Side-chain changes in a minibinder designed against thiopurine S-methyltransferase

The target is thiopurine S-methyltransferase from Shewanella baltica.

Target sequence: MEPGFWHEKWHQQQIGFHQQDINPFLVKYWQKLGLPADTQVFVPLCGKSLDMCFLAEQGHQVIGCELNELAVQQFFSDIQLEMTQTTVGEHQHYHTEQISLYQGDIFTLPKAITQEVTAFYDRAALIAWPECMRAQYAKQLASLLPSGSVGLLVTLDYPQEALSGPPFAVSPTWVEQHLSDDFDIGVLASQDVLADNPRFIKKAVPWLNEAAYLLKRK

Starting binder sequence: EEIDQNAYVEFAREKRYFPAEVALGEDVFVPSKNLTPEQEDQQDERLDEISEEIQQFIREELEKLAQ

Structure prediction before any mutation:
Amino acid sequence: MEPGFWHEKWHQQQIGFHQQDINPFLVKYWQKLGLPADTQVFVPLCGKSLDMCFLAEQGHQVIGCELNELAVQQFFSDIQLEMTQTTVGEHQHYHTEQISLYQGDIFTLPKAITQEVTAFYDRAALIAWPECMRAQYAKQLASLLPSGSVGLLVTLDYPQEALSGPPFAVSPTWVEQHLSDDFDIGVLASQDVLADNPRFIKKAVPWLNEAAYLLKRK
Amino acid sequence: EEIDQNAYVEFAREKRYFPAEVALGEDVFVPSKNLTPEQEDQQDERLDEISEEIQQFIREELEKLAQ
Repeated sequence: MEPGFWHEKWHQQQIGFHQQDINPFLVKYWQKLGLPADTQVFVPLCGKSLDMCFLAEQGHQVIGCELNELAVQQFFSDIQLEMTQTTVGEHQHYHTEQISLYQGDIFTLPKAITQEVTAFYDRAALIAWPECMRAQYAKQLASLLPSGSVGLLVTLDYPQEALSGPPFAVSPTWVEQHLSDDFDIGVLASQDVLADNPRFIKKAVPWLNEAAYLLKRK
Repeated sequence: EEIDQNAYVEFAREKRYFPAEVALGEDVFVPSKNLTPEQEDQQDERLDEISEEIQQFIREELEKLAQ
């Protein structure tokens, strides 16, 4: 992909999004990781997230995994890129020069697909799992990431009794208890975001905290 | 105590919901921005439905483990 391709698409309004559509912690902290442009970045449960476009603009090769076929198709339609679709085992591989999405079950994603990954971005993925499934997902994520990989984790936390989810609440205690065996963990940020979330306000949730963690795969 | 991961994945596939977008308060069937008030209400109703379906699924799977 030519340098500045994504920047040009934004200026020419060929992509229907703005920087304000990108997670603020991703914008603020990603470049501080000091990653080379050609880094391979894994994005689990990527959906049609425009955060992947931000990552591609940094020069990275983005590898995503998403269960929902419609979300994957809408992603490429929304960014107006022609893609190639092939079958890889139990997954459908939708790809362009910089973005490869594997449509299928993350629990069956071949480890070979992620063996050259050195970075990852988990936002809206960990919090998508009910608590009774979350540890299983976290172990699978760790198994897909080579030792030394660095990543950004973005979580939401709130009193789970106030709203059943999804999204599900993931506390700092949960993060430490369940991720510290596989990752070195640093807290980058934590802030109250209730005022920015009308659904949570409508449901009378008393507080809503968004946190960003730096994770390094052991 | 943990639910079978294959069962949850098949549940999510069958329901055709998009967990990552639901976790962001969005719905794959409704645009994520520039929503009319009617579209906002439809999205809230869809998210409530998904929440109920997930809770029902969890209850049923936990009952199976207790047998």

All structures and outcomes here are computed predictions, unconfirmed by experiment.

Variant 1. The binder mutations p.Glu2Trp/p.Asp48Glu give a predicted grip looser than that of the starting design, the first baseline. In the binder's N-terminal loop, Glu2 rests on target Gln136, and the larger tryptophan also covers Cys132 and Ala135. In the third helix, Asp48 forms salt bridges with target Arg199 and Lys203, whereas glutamate pairs only with Lys203. Neither mutation can be blamed alone, and both are dropped.

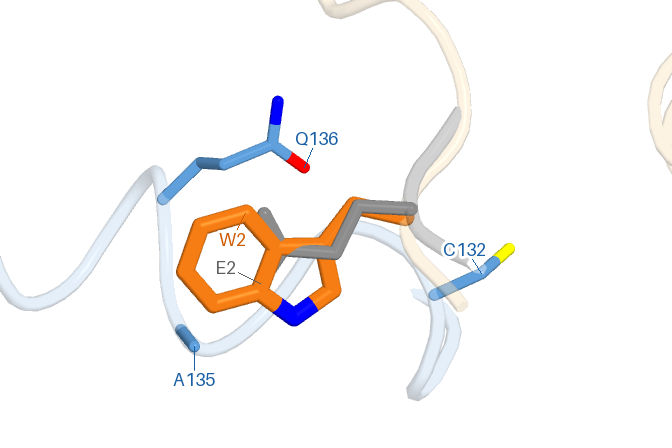
The p.Glu2Trp site, with the old side chain in gray, the new one in orange, and target Cys132, Ala135 and Gln136 in blue. Here and below, any dashes link polar atoms that lie close in one sampled model; only those that persist from model to model count as bonds in the text.

Variant 2. If p.Glu1Ser/p.Ile3Tyr is introduced, the baseline is expected to remain the better binder. Binder Glu1 only grazes target Cys132, and serine finds no stable partner. Ile3 lies against target Cys132 and Met133; tyrosine does too, but loses the main-chain hydrogen bond to Cys132. Binder Ala23 also leaves target Ile127 and Ala128. The ring may displace the backbone, although its effect is not isolated.

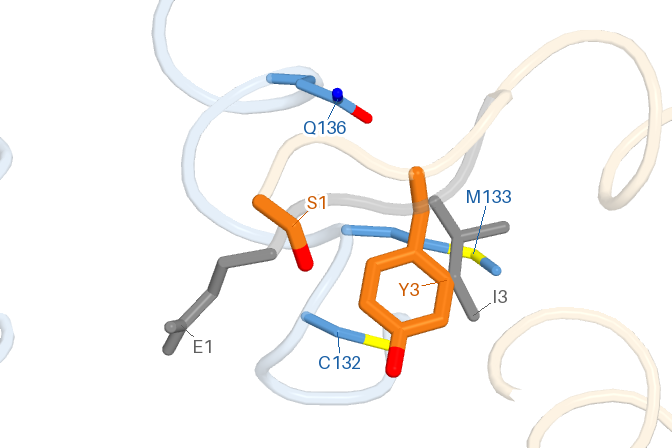
The mutations p.Glu1Ser/p.Ile3Tyr, with target Cys132, Met133 and Gln136.

Variant 3. With p.Phe18Ser, the modelled complex seems more tightly bound. In the loop after the binder's first helix, Phe18 leans on target Asn68 and Ala71. Serine stays against Asn68 and donates a hydrogen bond to target Glu66, while nearby binder residues gain contact with target Gly47, Lys48 and Leu67. A small hydroxyl group probably suits this polar spot better than a bulky ring and lets the loop settle closer. This variant becomes the baseline.

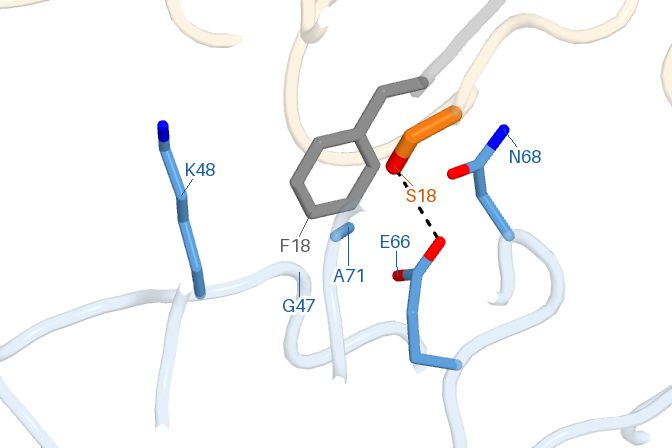
The p.Phe18Ser site, with target Gly47, Lys48, Glu66, Asn68 and Ala71.

Variant 4. The pair p.Gln5Phe/p.Ser51Tyr is predicted to bind more loosely than the baseline. In the binder's first helix, Gln5 touches target Phe107 and Gln136, and phenylalanine adds Trp129 and Met133. In the third helix, Ser51 hydrogen-bonds to the backbone of target Gly165; tyrosine bonds to that of Pro166 instead and reaches Arg199. Elsewhere, binder Tyr8 loses target Pro130, so the added bulk may disturb existing packing. Neither mutation is kept.

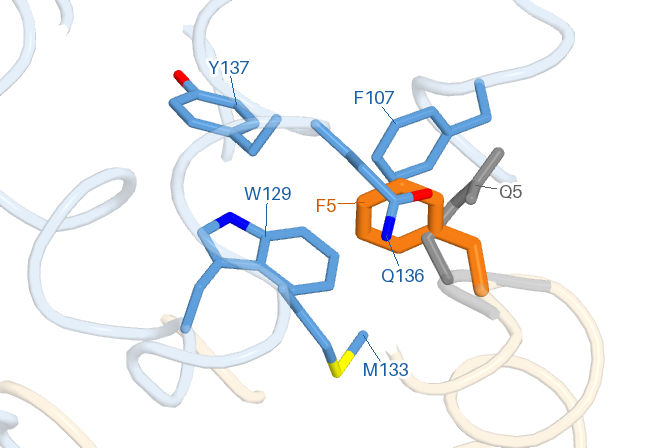
The p.Gln5Phe site, with target Phe107, Trp129, Met133, Gln136 and Tyr137.

Variant 5. If p.Ala20Met/p.Asp44Trp is made, the baseline keeps the lead in predicted affinity. Ala20, in the binder's second helix, touches target Leu45, and methionine extends to Cys46, Gly47, Ser49 and Ala124. In the third helix, tryptophan lies against target Arg199 and Lys202 but cannot form the salt bridges that Asp44 makes with them. Crowding at position 20, lost charge pairing at 44, or both could be responsible.

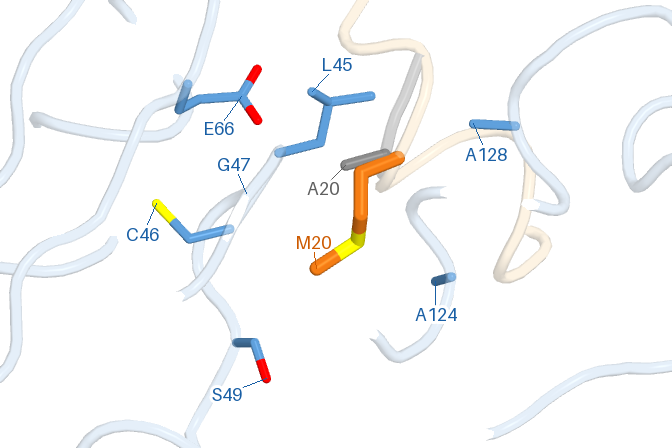
The p.Ala20Met site, with target Leu45, Cys46, Gly47, Ser49 and Ala124.

Variant 6. With p.Ser32Asp, the computed complex seems about as tightly bound as before. Neither side chain at this binder loop position holds a lasting contact with the target, which may be why the new charge matters little. Neighbouring Lys33 loses its hydrogen bond to the backbone of target Gly16 at no evident cost. The baseline retains serine.

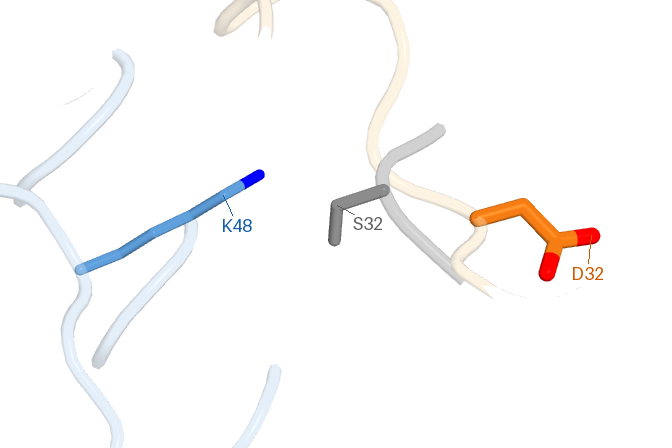
The p.Ser32Asp site, with target Lys48.

Variant 7. For p.Lys33Asn/p.Asp48Tyr, the prediction is looser binding than the baseline. Binder Lys33 forms a salt bridge with target Asp21 and bonds to the Gly16 backbone; the shorter, neutral asparagine gives these up and touches target Phe5. Tyrosine at binder position 48 forfeits the salt bridges to target Arg199 and Lys203. Charge pairing disappears at both sites, so this variant alone cannot apportion the loss. It is set aside.

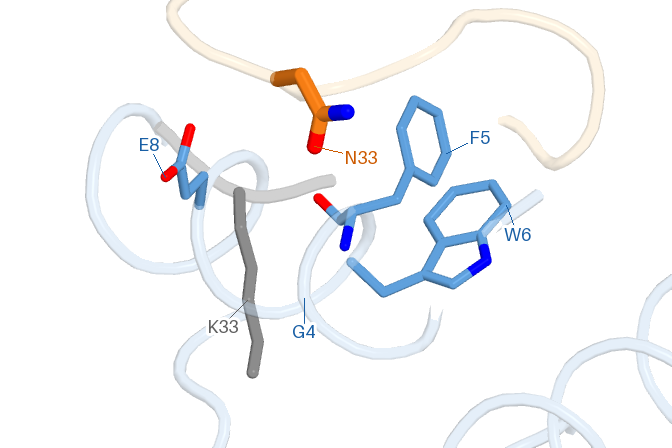
The p.Lys33Asn site, with the old binder overlaid on the new pose, beside target Gly4, Phe5, Trp6 and Glu8.

Variant 8. If p.Asp48Tyr is made alone, the variant is expected to roughly match the baseline, which stays in place. The salt bridges to target Arg199 and Lys203 again vanish, and the ring merely brushes Lys203. Those bridges therefore appear dispensable. The loss in variant 7 more likely stems from replacing binder Lys33, either by itself or in combination with Tyr48.

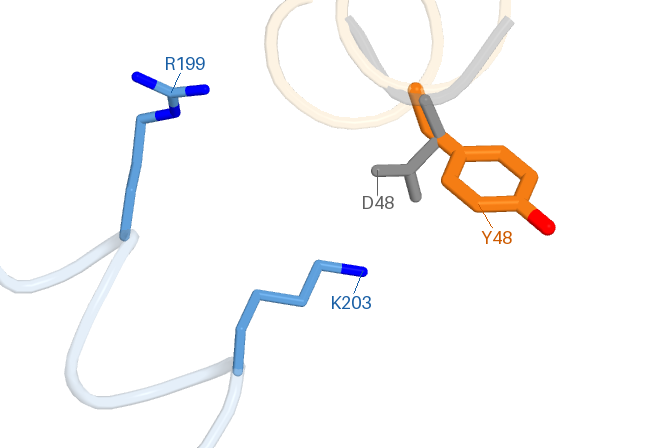
The p.Asp48Tyr site, with target Arg199 and Lys203.

Variant 9. With p.Gln5Pro/p.Val28Ala, modelled binding seems essentially unchanged. Proline, at the start of the binder's first helix, preserves packing against target Phe107 and Gln136 but loses the backbone hydrogen bond to Gln136. Shortening Val28, in the binder's long loop, removes contacts with target Leu70, Ala71 and Gln74. New contacts, such as binder Ala20 against target Ala124, may compensate. The baseline stands.

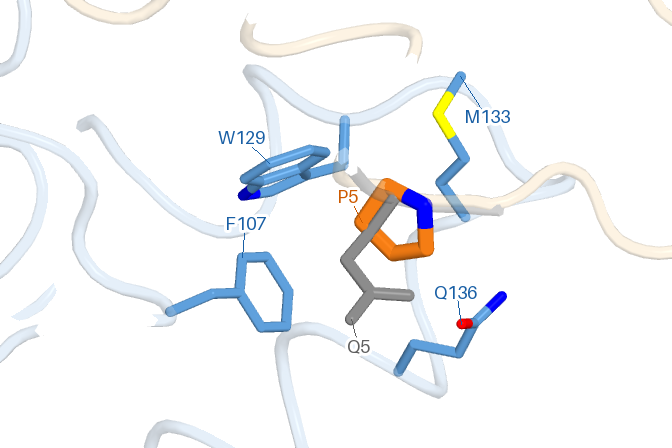
The p.Gln5Pro site, with target Phe107, Trp129, Met133 and Gln136.

Variant 10. The pair p.Tyr17Phe/p.Glu21Ala is predicted to bind more tightly than the baseline. Either ring at binder loop position 17 only skims target Asn68. In the second helix, Glu21 sits against target Gly47 and Lys48 and bonds to the Lys48 backbone, whereas alanine scarcely reaches Gly47. However, binder Glu26 and Asp27 now engage Lys48, and the backbone of binder Val30 bonds to target Gln74. Trimming glutamate may make room for the long loop. Both mutations enter the baseline.

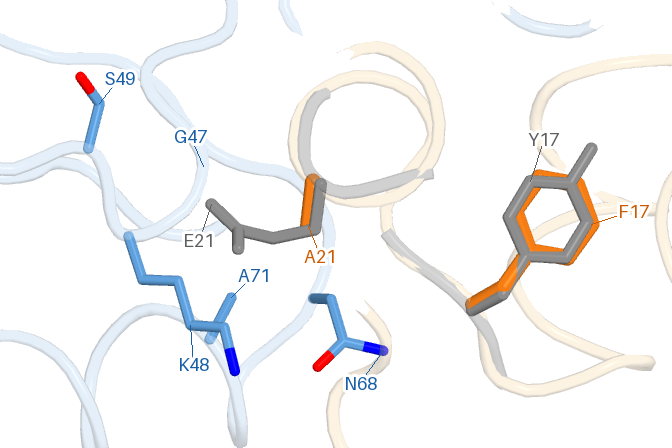
The mutations p.Tyr17Phe/p.Glu21Ala, with target Gly47, Lys48, Ser49, Asn68 and Ala71.

Variant 11. If p.Gln5Pro/p.Val30Phe is added, the baseline is slightly outperformed in predicted binding. Binder Pro5 again gives up the hydrogen bond to target Gln136, but now touches Trp129 as well as Phe107 and Gln136. In the long loop, Phe30 keeps valine's backbone bond to target Lys48 and loses that to Gln74. The contacts do not clearly explain the small gain, and neither mutation is tested alone. Both are carried forward.

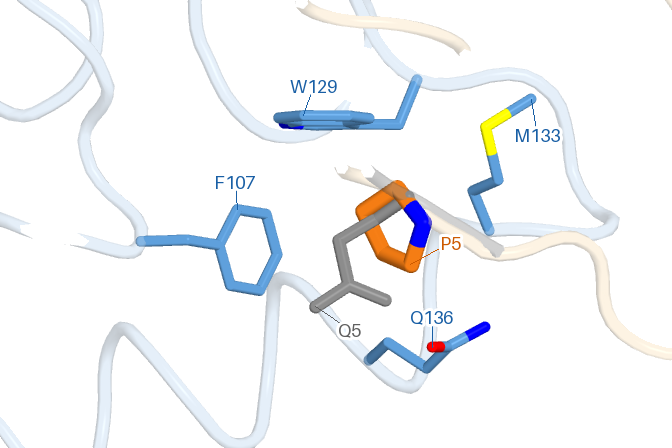
The p.Gln5Pro site in this variant, with target Phe107, Trp129, Met133 and Gln136.

Variant 12. With the reversion p.Phe17Tyr, the modelled complex seems about equally tight. Restoring the hydroxyl leaves this binder residue in the same marginal contact with target Asn68. Its indifference points to p.Glu21Ala as the likely source of the gain in variant 10. The baseline keeps Phe17.

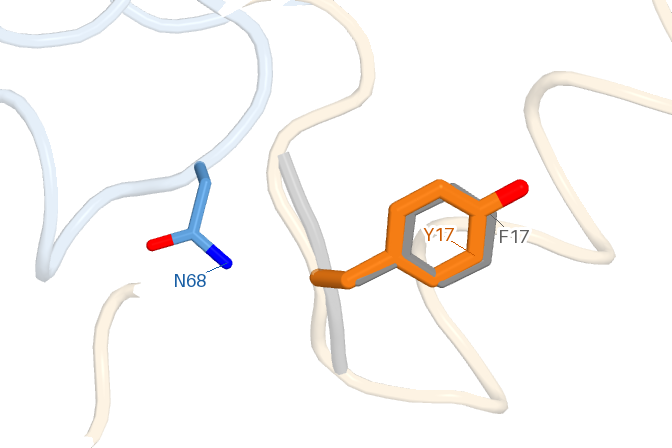
The p.Phe17Tyr site, with target Asn68.

Variant 13. For p.Ala20Ser/p.Ser51Ala, predicted binding is hard to distinguish from the baseline. Binder Ser20 keeps alanine's contact with target Leu45 and adds hydrogen bonds to Glu66 and the backbones of Leu45 and Gly47. Binder Ala51, lacking a hydroxyl, loses the bond to target Gly165. The effects may cancel, or each may be small because interfacial hydrogen bonds replace bonds to water. Neither mutation is adopted.

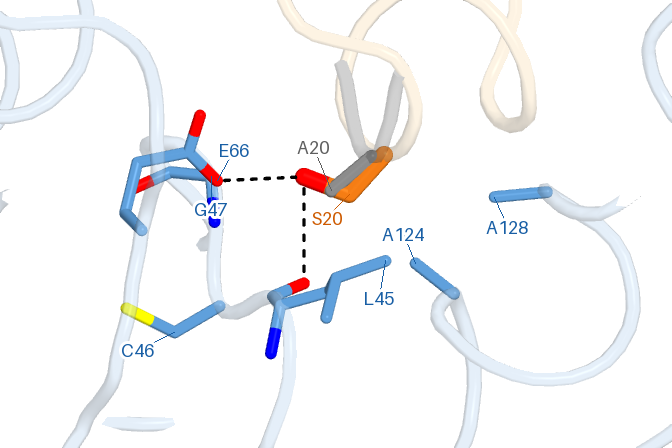
The p.Ala20Ser site, with target Leu45, Gly47, Glu66 and Ala124.

Variant 14. If p.Val28Pro/p.Gln55Asn is introduced, the baseline is expected to remain slightly the better binder. Binder Pro28 keeps valine's contacts with target Leu70, Ala71 and Gln74 but not Asn68, and adjacent Phe29 leaves Leu70. In the third helix, Gln55 rests on target Ser164, while asparagine hydrogen-bonds to it and to the Gly165 backbone. Proline may constrain the loop unfavorably, though the two effects cannot be separated.

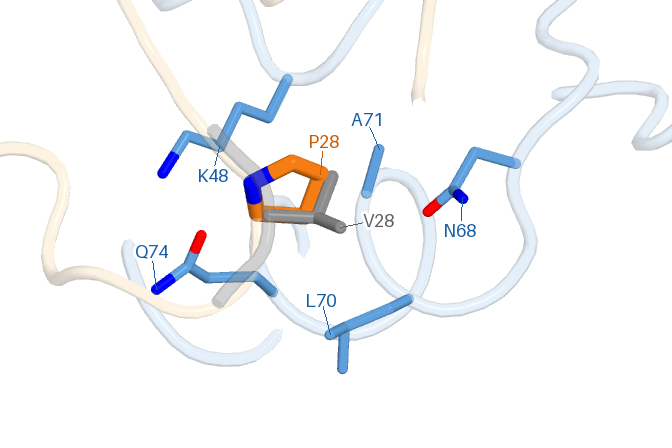
The p.Val28Pro site, with target Asn68, Leu70, Ala71 and Gln74.

The best design overall is variant 11, which carries p.Gln5Pro/p.Tyr17Phe/p.Phe18Ser/p.Glu21Ala/p.Val30Phe and is predicted to bind far better than the starting design, with a confidently modelled interface.

Final binder sequence: EEIDPNAYVEFAREKRFSPAAVALGEDVFFPSKNLTPEQEDQQDERLDEISEEIQQFIREELEKLAQ

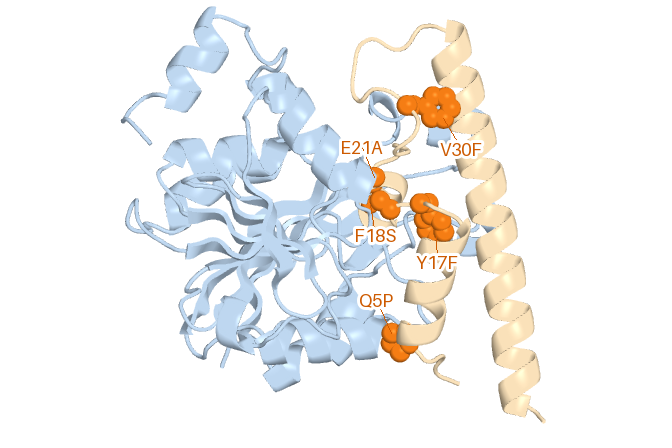
The whole final complex, with the target in pale blue, the binder in pale orange and the side chains that differ from the start as orange spheres.

The predictions favor small side chains where the binder meets the target loops around Gly47 and Glu66. Serine at binder position 18 has the most direct support, followed by alanine at 21, while position 20 appears to accept alanine or serine. Around this centre, binder Ile3, Pro5 and Tyr8 cover the largely nonpolar target patch of Phe107, Trp129, Cys132 and Met133. Binder Val22, Ala23 and Ile54 meet target Pro166 and Pro167, and binder Val28 and Phe29 rest on target Leu70.

Among the binder's charges, the predictions favor keeping Lys33 opposite target Asp21 and Asp44 opposite target Arg199 and Lys202, although both inferences rest on paired mutations. Binder positions 17, 32 and 48 tolerate the single changes tried. The models disfavor the variants with bulky replacements at binder positions 2, 3, 5, 20, 44 and 51, all tested in pairs, even though most of those side chains touch more of the target.